# Single edits in a minibinder against a bacterial SRPBCC domain-containing protein

The starting design was an 89-residue minibinder that rested its third and fourth helices and its terminal loops against a bacterial SRPBCC domain-containing protein.

Target sequence: MSGTIEAKVTQRFAVPPERVMEAWLDPVSVREWMAASLRSAGLSGEMGRVEIDARVGGRFAFSDFRADREAVSWGEYRTLDMPSKLAFTWWTSPEEEEADTSLVTLILEPAGTGCVATLFHEMDAVWEPYRARTERGWERMLAALAQWLEQSGS

Starting binder sequence: SGSGRFDDIDSEAEARAVRRFLEWLEAGKPKNPDELKAGLEALIADPDVSEVAKALTRQIVGIVEKNRDNPDFQAVVRFIKAIVIRLLR

Structure prediction before any mutation:
Amino acid sequence: MSGTIEAKVTQRFAVPPERVMEAWLDPVSVREWMAASLRSAGLSGEMGRVEIDARVGGRFAFSDFRADREAVSWGEYRTLDMPSKLAFTWWTSPEEEEADTSLVTLILEPAGTGCVATLFHEMDAVWEPYRARTERGWERMLAALAQWLEQSGS
Amino acid sequence: SGSGRFDDIDSEAEARAVRRFLEWLEAGKPKNPDELKAGLEALIADPDVSEVAKALTRQIVGIVEKNRDNPDFQAVVRFIKAIVIRLLR
């Protein structure tokens, strides 16, 4: 039996948990803050698909355009315990989807007038060498979301 | 370099090395665990392959060793393909 490992990151938000969850599940918001995250990583941030069916068993798909391809991530929502917990699979290939070993869990805890997010990403233990890179990727995404929320008195 | 799960390949040279390995697998070249391990060791020795990808490849060598007695060698190959193809996504 192969085991799993876990990437773990935390992020403070200056807004209540409800605002963080809304931004995570709204396609208009996701298009904006994920583009910002990709740009902070040195990519173009040109978004393609942003599809969200926000219910347990619903699917999502996010894509962005690279020089020679459309990079697609997709998954399925496994938990929507609003506003405190969201869990979803995260796949980038049909092989990952079939293996079904990649699960992200976002937990939001109120803190003063804001909240603290803890994100866990469980994956096959073979990926141990990429754990730190995975953590840095999620840190970048959560920081972009936090910055977007601070600007988006929308 | 990119943000982990969004950009798991470090360079075009690394991508070519990984793609050659995948093509070698798809052509059915390794017939047994020793031949499969030899191909993986070639990736570990390849100067175009990043240290993080070499570390992943060493984990995969461990999987090959743990599965030497698996009578379904092609299942082991398919499992390894599923891991390695992720590096090109």
């Amino acid at each position: 039996m192969s085991g799993t490992i876990e990437a773990k990151v935390t992020q403070r938000f200056a807004v209540p948990p409800e605002r963080v969850m809304e931004a995570w599940l709204d396609p208009v918001s996701v298009r904006e803050w994920m583009a910002a995250s990709l740009r902070s990583a040195g990519l173009s941030g040109e978004m393609g698909r942003v599809e969200i069916d926000a219910r347990v068993g619903g699917r999502f798909a996010f894509s962005d355009f690279r020089a020679d391809r459309e990079a697609v991530s997709w998954g399925e929502y496994r938990t929507l315990d609003m506003p405190s917990k969201l869990a979803f699979t995260w796949w980038t290939s049909p092989e990952e989807e079939e293996a079904d070993t990649s699960l992200v869990t976002l937990i939001l805890e109120p803190a003063g007038t804001g909240c603290v997010a803890t994100l866990f990403h469980e994956m096959d233990a073979v990926w141990e060498p990429y754990r730190a890179r995975t953590e840095r990727g999620w840190e970048r995404m959560l920081a972009a979301l936090a910055q977007w929320l601070e600007q988006s008195g929308s | 370099s990119g943000s982990g799960r969004f950009d798991d390949i470090d360079s075009e040279a690394e991508a070519r090395a990984v793609r050659r390995f995948l093509e070698w697998l798809e052509a059915g070249k390794p017939k047994n665990p020793d031949e499969l391990k030899a191909g993986l060791e070639a990736l570990i020795a390849d100067p175009d392959v990043s240290e993080v990808a070499k570390a992943l490849t060493r984990q995969i060598v461990g999987i090959v060793e743990k599965n030497r007695d698996n009578p379904d060698f092609q299942a082991v190959v398919r499992f390894i393909k599923a891991i390695v193809i992720r590096l090109l996504r």

Binder residues V52, A55, L56, Q59, I63, I83 and L87 covered a largely hydrophobic patch formed by target V126, W127, P129 and Y130. Around it, binder R5 and R86 formed salt bridges with target E96, binder D10 paired with target R133, and the backbone of binder R89 hydrogen-bonded to target R69.

All structures and binding outcomes described here were computed, not measured. Each step made one edit to the parent sequence, meaning the best binder up to that point, and was judged against it.

## Step 1: Q59H

Q59H, in helix 3, was predicted to leave binding about the same. Glutamine had lain against target V126 and P129, whereas histidine touched E128 and P129. Trading one neighbor for another apparently offered no advantage, and the edit was not kept.

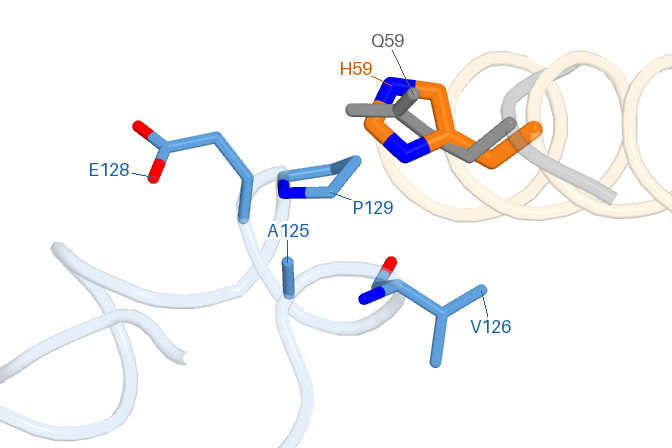
Q59H near target V126, E128 and P129, with the old side chain in gray, the new one in orange and target residues in blue. Each close-up shows one of several predicted models, with close polar atoms joined by dashes; the text goes by what most predictions agree on, which may be fewer bonds.

## Step 2: I83L

In helix 4, I83L was predicted to impair binding severely and was discarded. Isoleucine had packed against target V126 and W127, but the variant could not be placed reliably. Leucine is the same size and branches farther from the backbone, which suggested that shape mattered here beyond hydrophobicity.

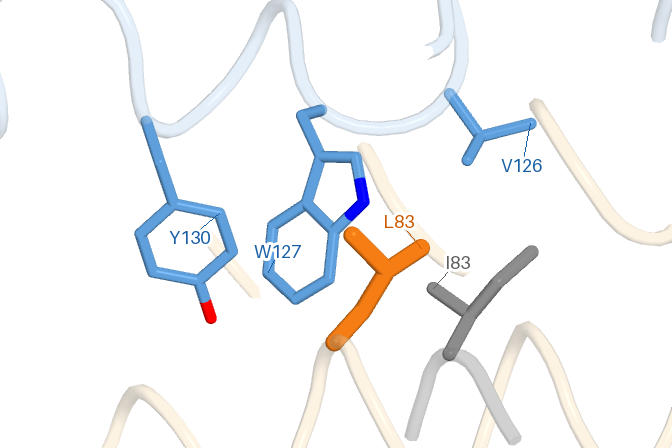
I83L with target V126, W127 and Y130.

## Step 3: V52Y

The helix 3 edit V52Y was expected to reduce affinity, so valine stayed. It had rested on target P129 and Y130, where a much larger aromatic side chain may not have fitted. No dependable model of the variant complex emerged to confirm this.

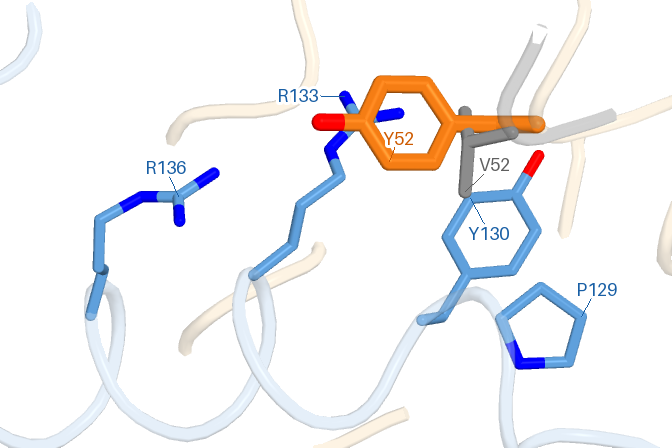
V52Y alongside target P129, Y130, R133 and R136.

## Step 4: F6Y

F6Y, in the N-terminal loop, was predicted to improve binding greatly and entered the parent sequence. Phenylalanine had made no consistent contact, whereas tyrosine hydrogen-bonded to target S37 and packed against L38, A41, G137 and R140. The added hydroxyl may have helped anchor the loop.

The binder also shifted. Its D8 gained packing against target Y130 and a backbone hydrogen bond to target R133, and its K81 formed a salt bridge with target E95, so the benefit may have been spread across the interface.

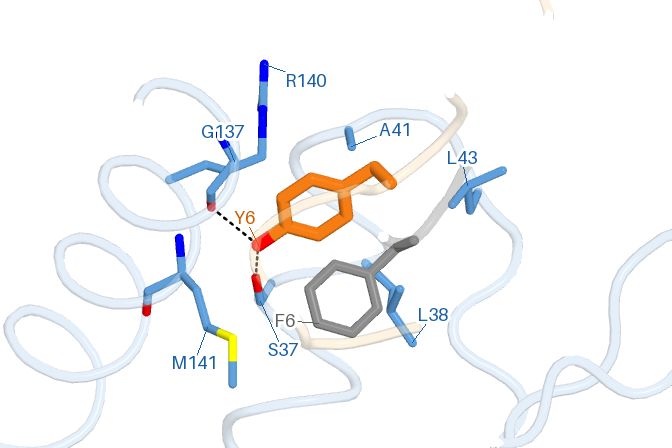
F6Y among target S37, L38, A41, G137 and R140.

## Step 5: R89F

At the C-terminus, R89F was predicted to be very harmful to binding and was rejected. In the parent sequence, R89 hydrogen-bonded through its backbone to target R69, bonded to the backbone of target V72 and touched target T92. The variant had no well-defined placement. A rigid ring unable to donate hydrogen bonds was probably a poor substitute for flexible, polar arginine.

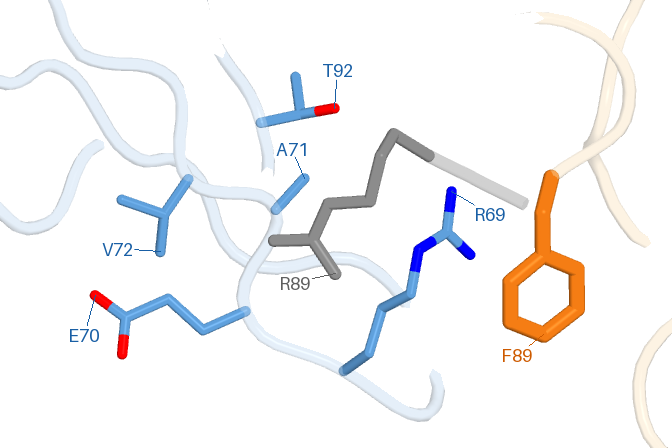
R89F, with the variant laid onto the earlier design's pose, near target R69, V72 and T92.

## Step 6: A55E

A55E was expected to reduce affinity sharply and was not retained. Both side chains at this helix 3 position touched target P129, so the contacts did not explain the result. One possibility was the cost of holding a larger, charged group beside a nonpolar surface.

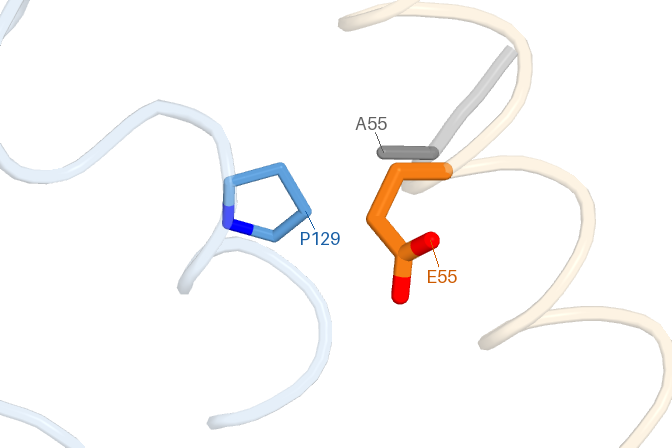
A55E next to target P129.

## Step 7: R86L

The helix 4 edit R86L was predicted to impair binding strongly, and arginine remained. It had lain along target E96 and W127 and formed a salt bridge with E96. Leucine has neither the same reach nor the charge, and either loss could have mattered, although the variant's position on the target was uncertain.

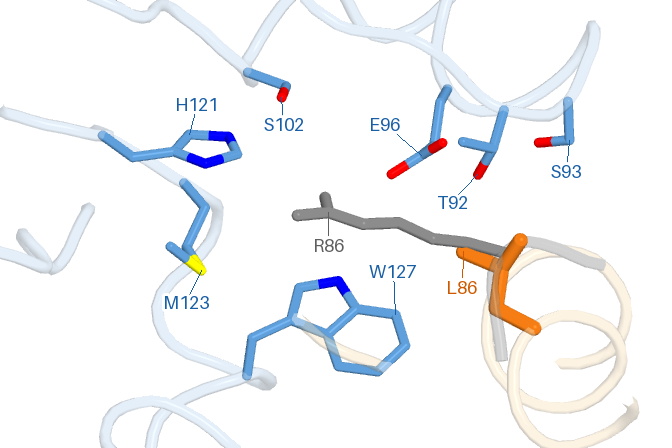
R86L with target T92, E96 and W127.

## Step 8: Q59N

Q59N was expected to enhance affinity and was carried forward alongside F6Y. Asparagine gave up glutamine's contact with target P129, stayed against V126 and added a hydrogen bond to the V126 backbone. The shorter amide seemed suited to a bond that neither glutamine nor histidine had made.

New contacts from helix 4 may also have contributed: binder R78 formed a salt bridge with target E98, while binder F79 and A82 met target A99 and E96, respectively.

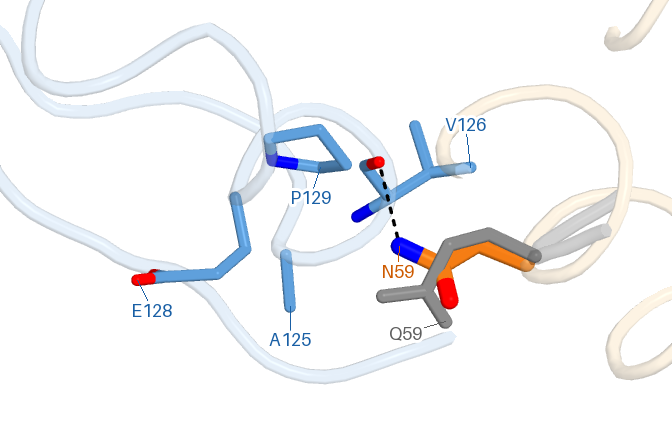
Q59N beside target A125, V126, E128 and P129.

## Step 9: L56F

L56F, in helix 3, was predicted to be harmful to binding and was set aside. Leucine had sat against target V126, W127 and Y130. Phenylalanine kept these neighbors and added P129, but binder R78 lost its salt bridge with target E98, and binder F79 parted from target A99 and D124. The bulkier ring may have been accommodated at the expense of helix 4.

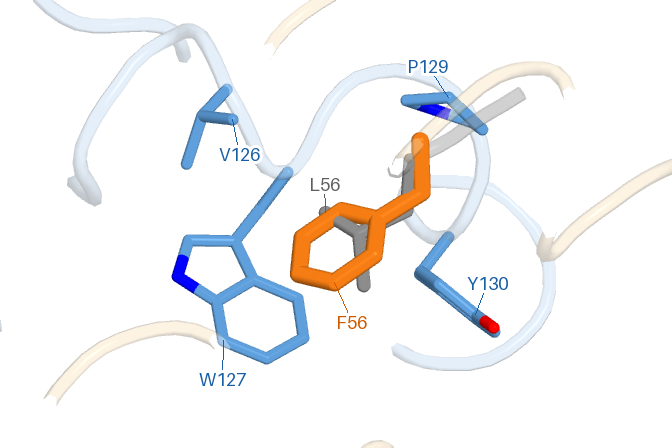
L56F amid target V126, W127, P129 and Y130.

## Step 10: D10L

The loop edit D10L was predicted to be harmless to binding but brought no clear gain, so it was not adopted. Aspartate's salt bridge with target R133 disappeared, and leucine found no stable partner. Binder Y6 lost target A41 and R140, and binder D8 lost target Y130, while binder V52 gained contact with R133. The salt bridge thus appeared dispensable in this variant.

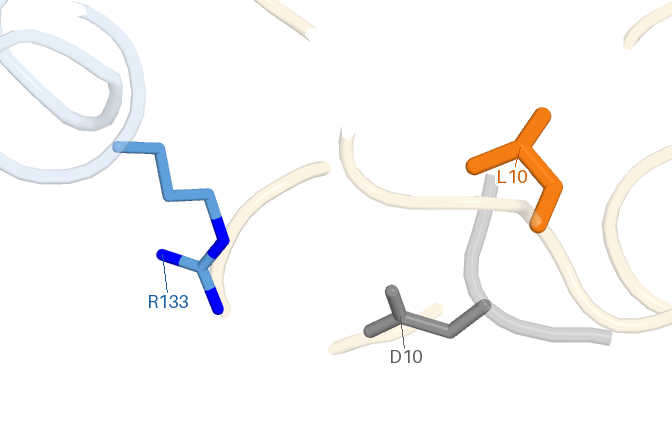
D10L and target R133.

## Step 11: R89P

R89P was expected to reduce affinity, leaving the parent sequence unchanged. Proline preserved the backbone hydrogen bond to target R69 but lost arginine's contact with target T92. Binder R78 also separated from target E98, and binder F79 from target A99 and D124. Together with R89F, this suggested that the arginine side chain mattered in addition to the backbone bond.

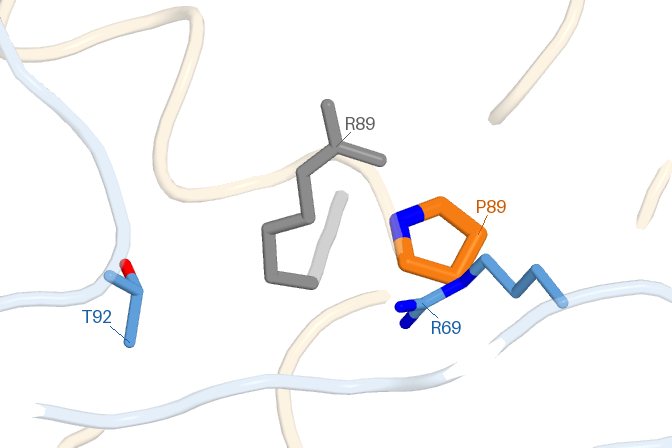
R89P near target R69 and T92.

## Step 12: L56V

L56V was predicted to impair binding substantially and was dropped. Valine touched target W127, P129 and Y130 but no longer reached V126. Elsewhere, binder R86 lost a hydrogen bond to the backbone of target W90 and its contact with target T92, and binder Y6 left target R140. With both a larger and a smaller replacement disfavored, leucine appeared to match the available space.

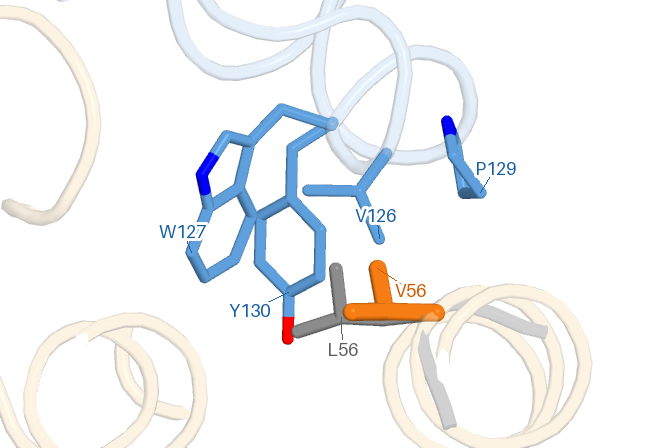
L56V with target V126, W127, P129 and Y130.

## Step 13: D10T

A large reduction in affinity was expected from D10T, and aspartate was retained. Threonine only grazed target R133, the former salt-bridge partner, and the binder moved. Its D8 exchanged target Y130 for R136 and a salt bridge with R140, its S3 and Y6 lost target W138 and R140, respectively, and its R19 approached the similarly charged target R69.

Because D10L had removed the same salt bridge without a predicted penalty, the rearrangement and its charge repulsion were the likelier causes.

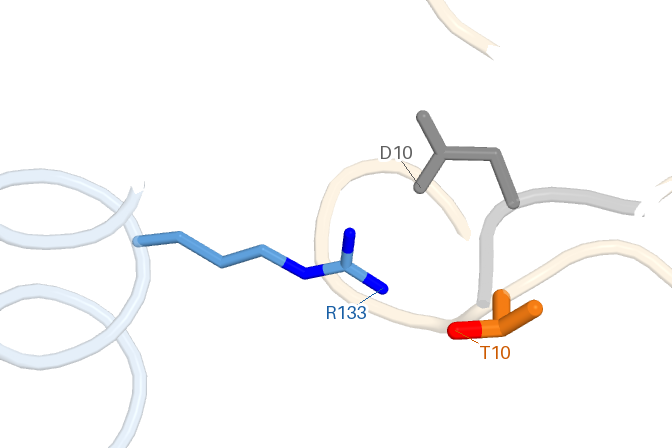
D10T near target R133, with the old binder laid onto the new pose.

## Step 14: Y6E

Y6E was predicted to have little effect on binding and was not carried forward. Glutamate touched target L43 in place of tyrosine's hydrogen bond to S37 and packing against L38, A41, G137 and R140. Binder R89 gained a hydrogen bond to target S73, perhaps compensating in part. Tyrosine's own contacts therefore seemed unnecessary in this parent sequence, and the earlier gain over phenylalanine may have owed more to polarity or the changed pose.

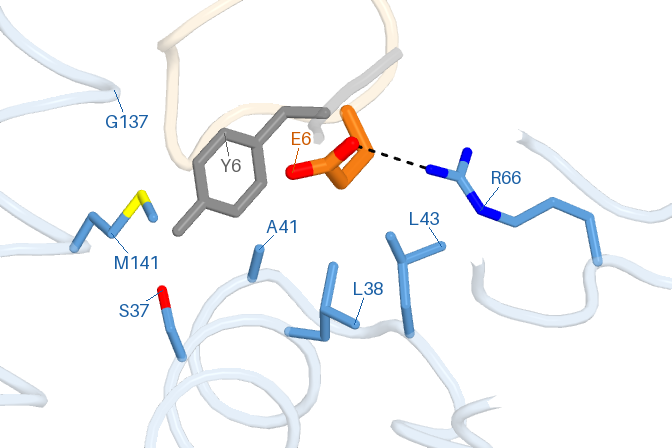
Y6E among target S37, L38, A41, L43 and G137.

## Step 15: D8L

D8L, in the N-terminal loop, was predicted to improve binding and was kept. Leucine preserved aspartate's contact with target Y130 and its backbone hydrogen bond to target R133, and also reached target W127. A nonpolar side chain plausibly suited these aromatic rings better than a carboxylate did.

The pose shifted as well. Binder R5 gained a backbone hydrogen bond to target R69, binder Y6 moved from target A41 and R140 to R69, and binder R89 formed a salt bridge with target D64. Binder S3 lost contact with target W138.

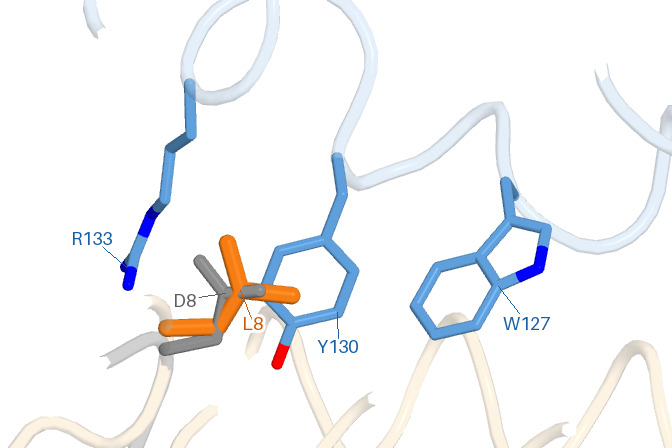
D8L beside target W127, Y130 and R133.

## The F6Y/D8L/Q59N design

The best design in the series carried F6Y/D8L/Q59N, which together were predicted to improve binding greatly over the start. Its interface was modelled with confidence.

Final binder sequence: SGSGRYDLIDSEAEARAVRRFLEWLEAGKPKNPDELKAGLEALIADPDVSEVAKALTRNIVGIVEKNRDNPDFQAVVRFIKAIVIRLLR

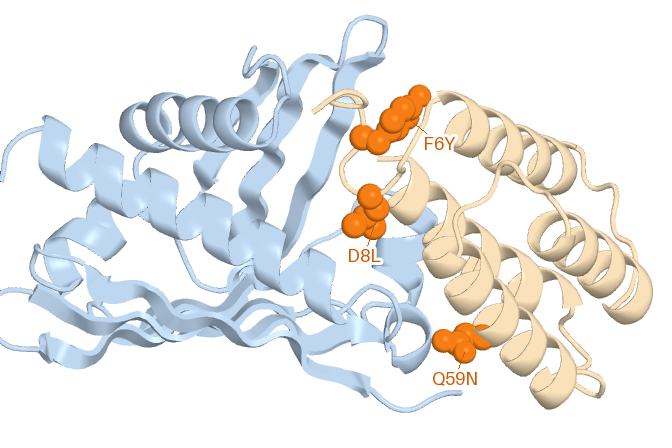
The whole final complex, with the target in pale blue, the binder in pale orange and the F6Y/D8L/Q59N side chains as orange spheres.

## What the predictions favored

The predictions favored closely fitted aliphatic side chains over target V126, W127, P129 and Y130: valine at binder position 52, alanine at 55, leucine at 8 and 56, and isoleucine at 83. Binder I63 and L87 also lay on this patch but were not varied. At its edge, position 59 did best with a short amide that could bond to the target backbone.

Around that core, arginine was preferred at binder positions 86 and 89, probably for its combination of reach and polarity. In the best design, R86 lay against target W90, T92 and W127, and R89 engaged target D64 and S73. The unvaried binder R78 and K81 paired with target E98 and E95. Binder position 6 accepted either tyrosine or glutamate, and position 10 either aspartate or leucine.

The predictions argued against aromatic bulk at binder positions 52 and 56, a shorter side chain at 56, altered branching at 83, glutamate at 55, nonpolar replacements at 86 and 89, phenylalanine at 6 and threonine at 10.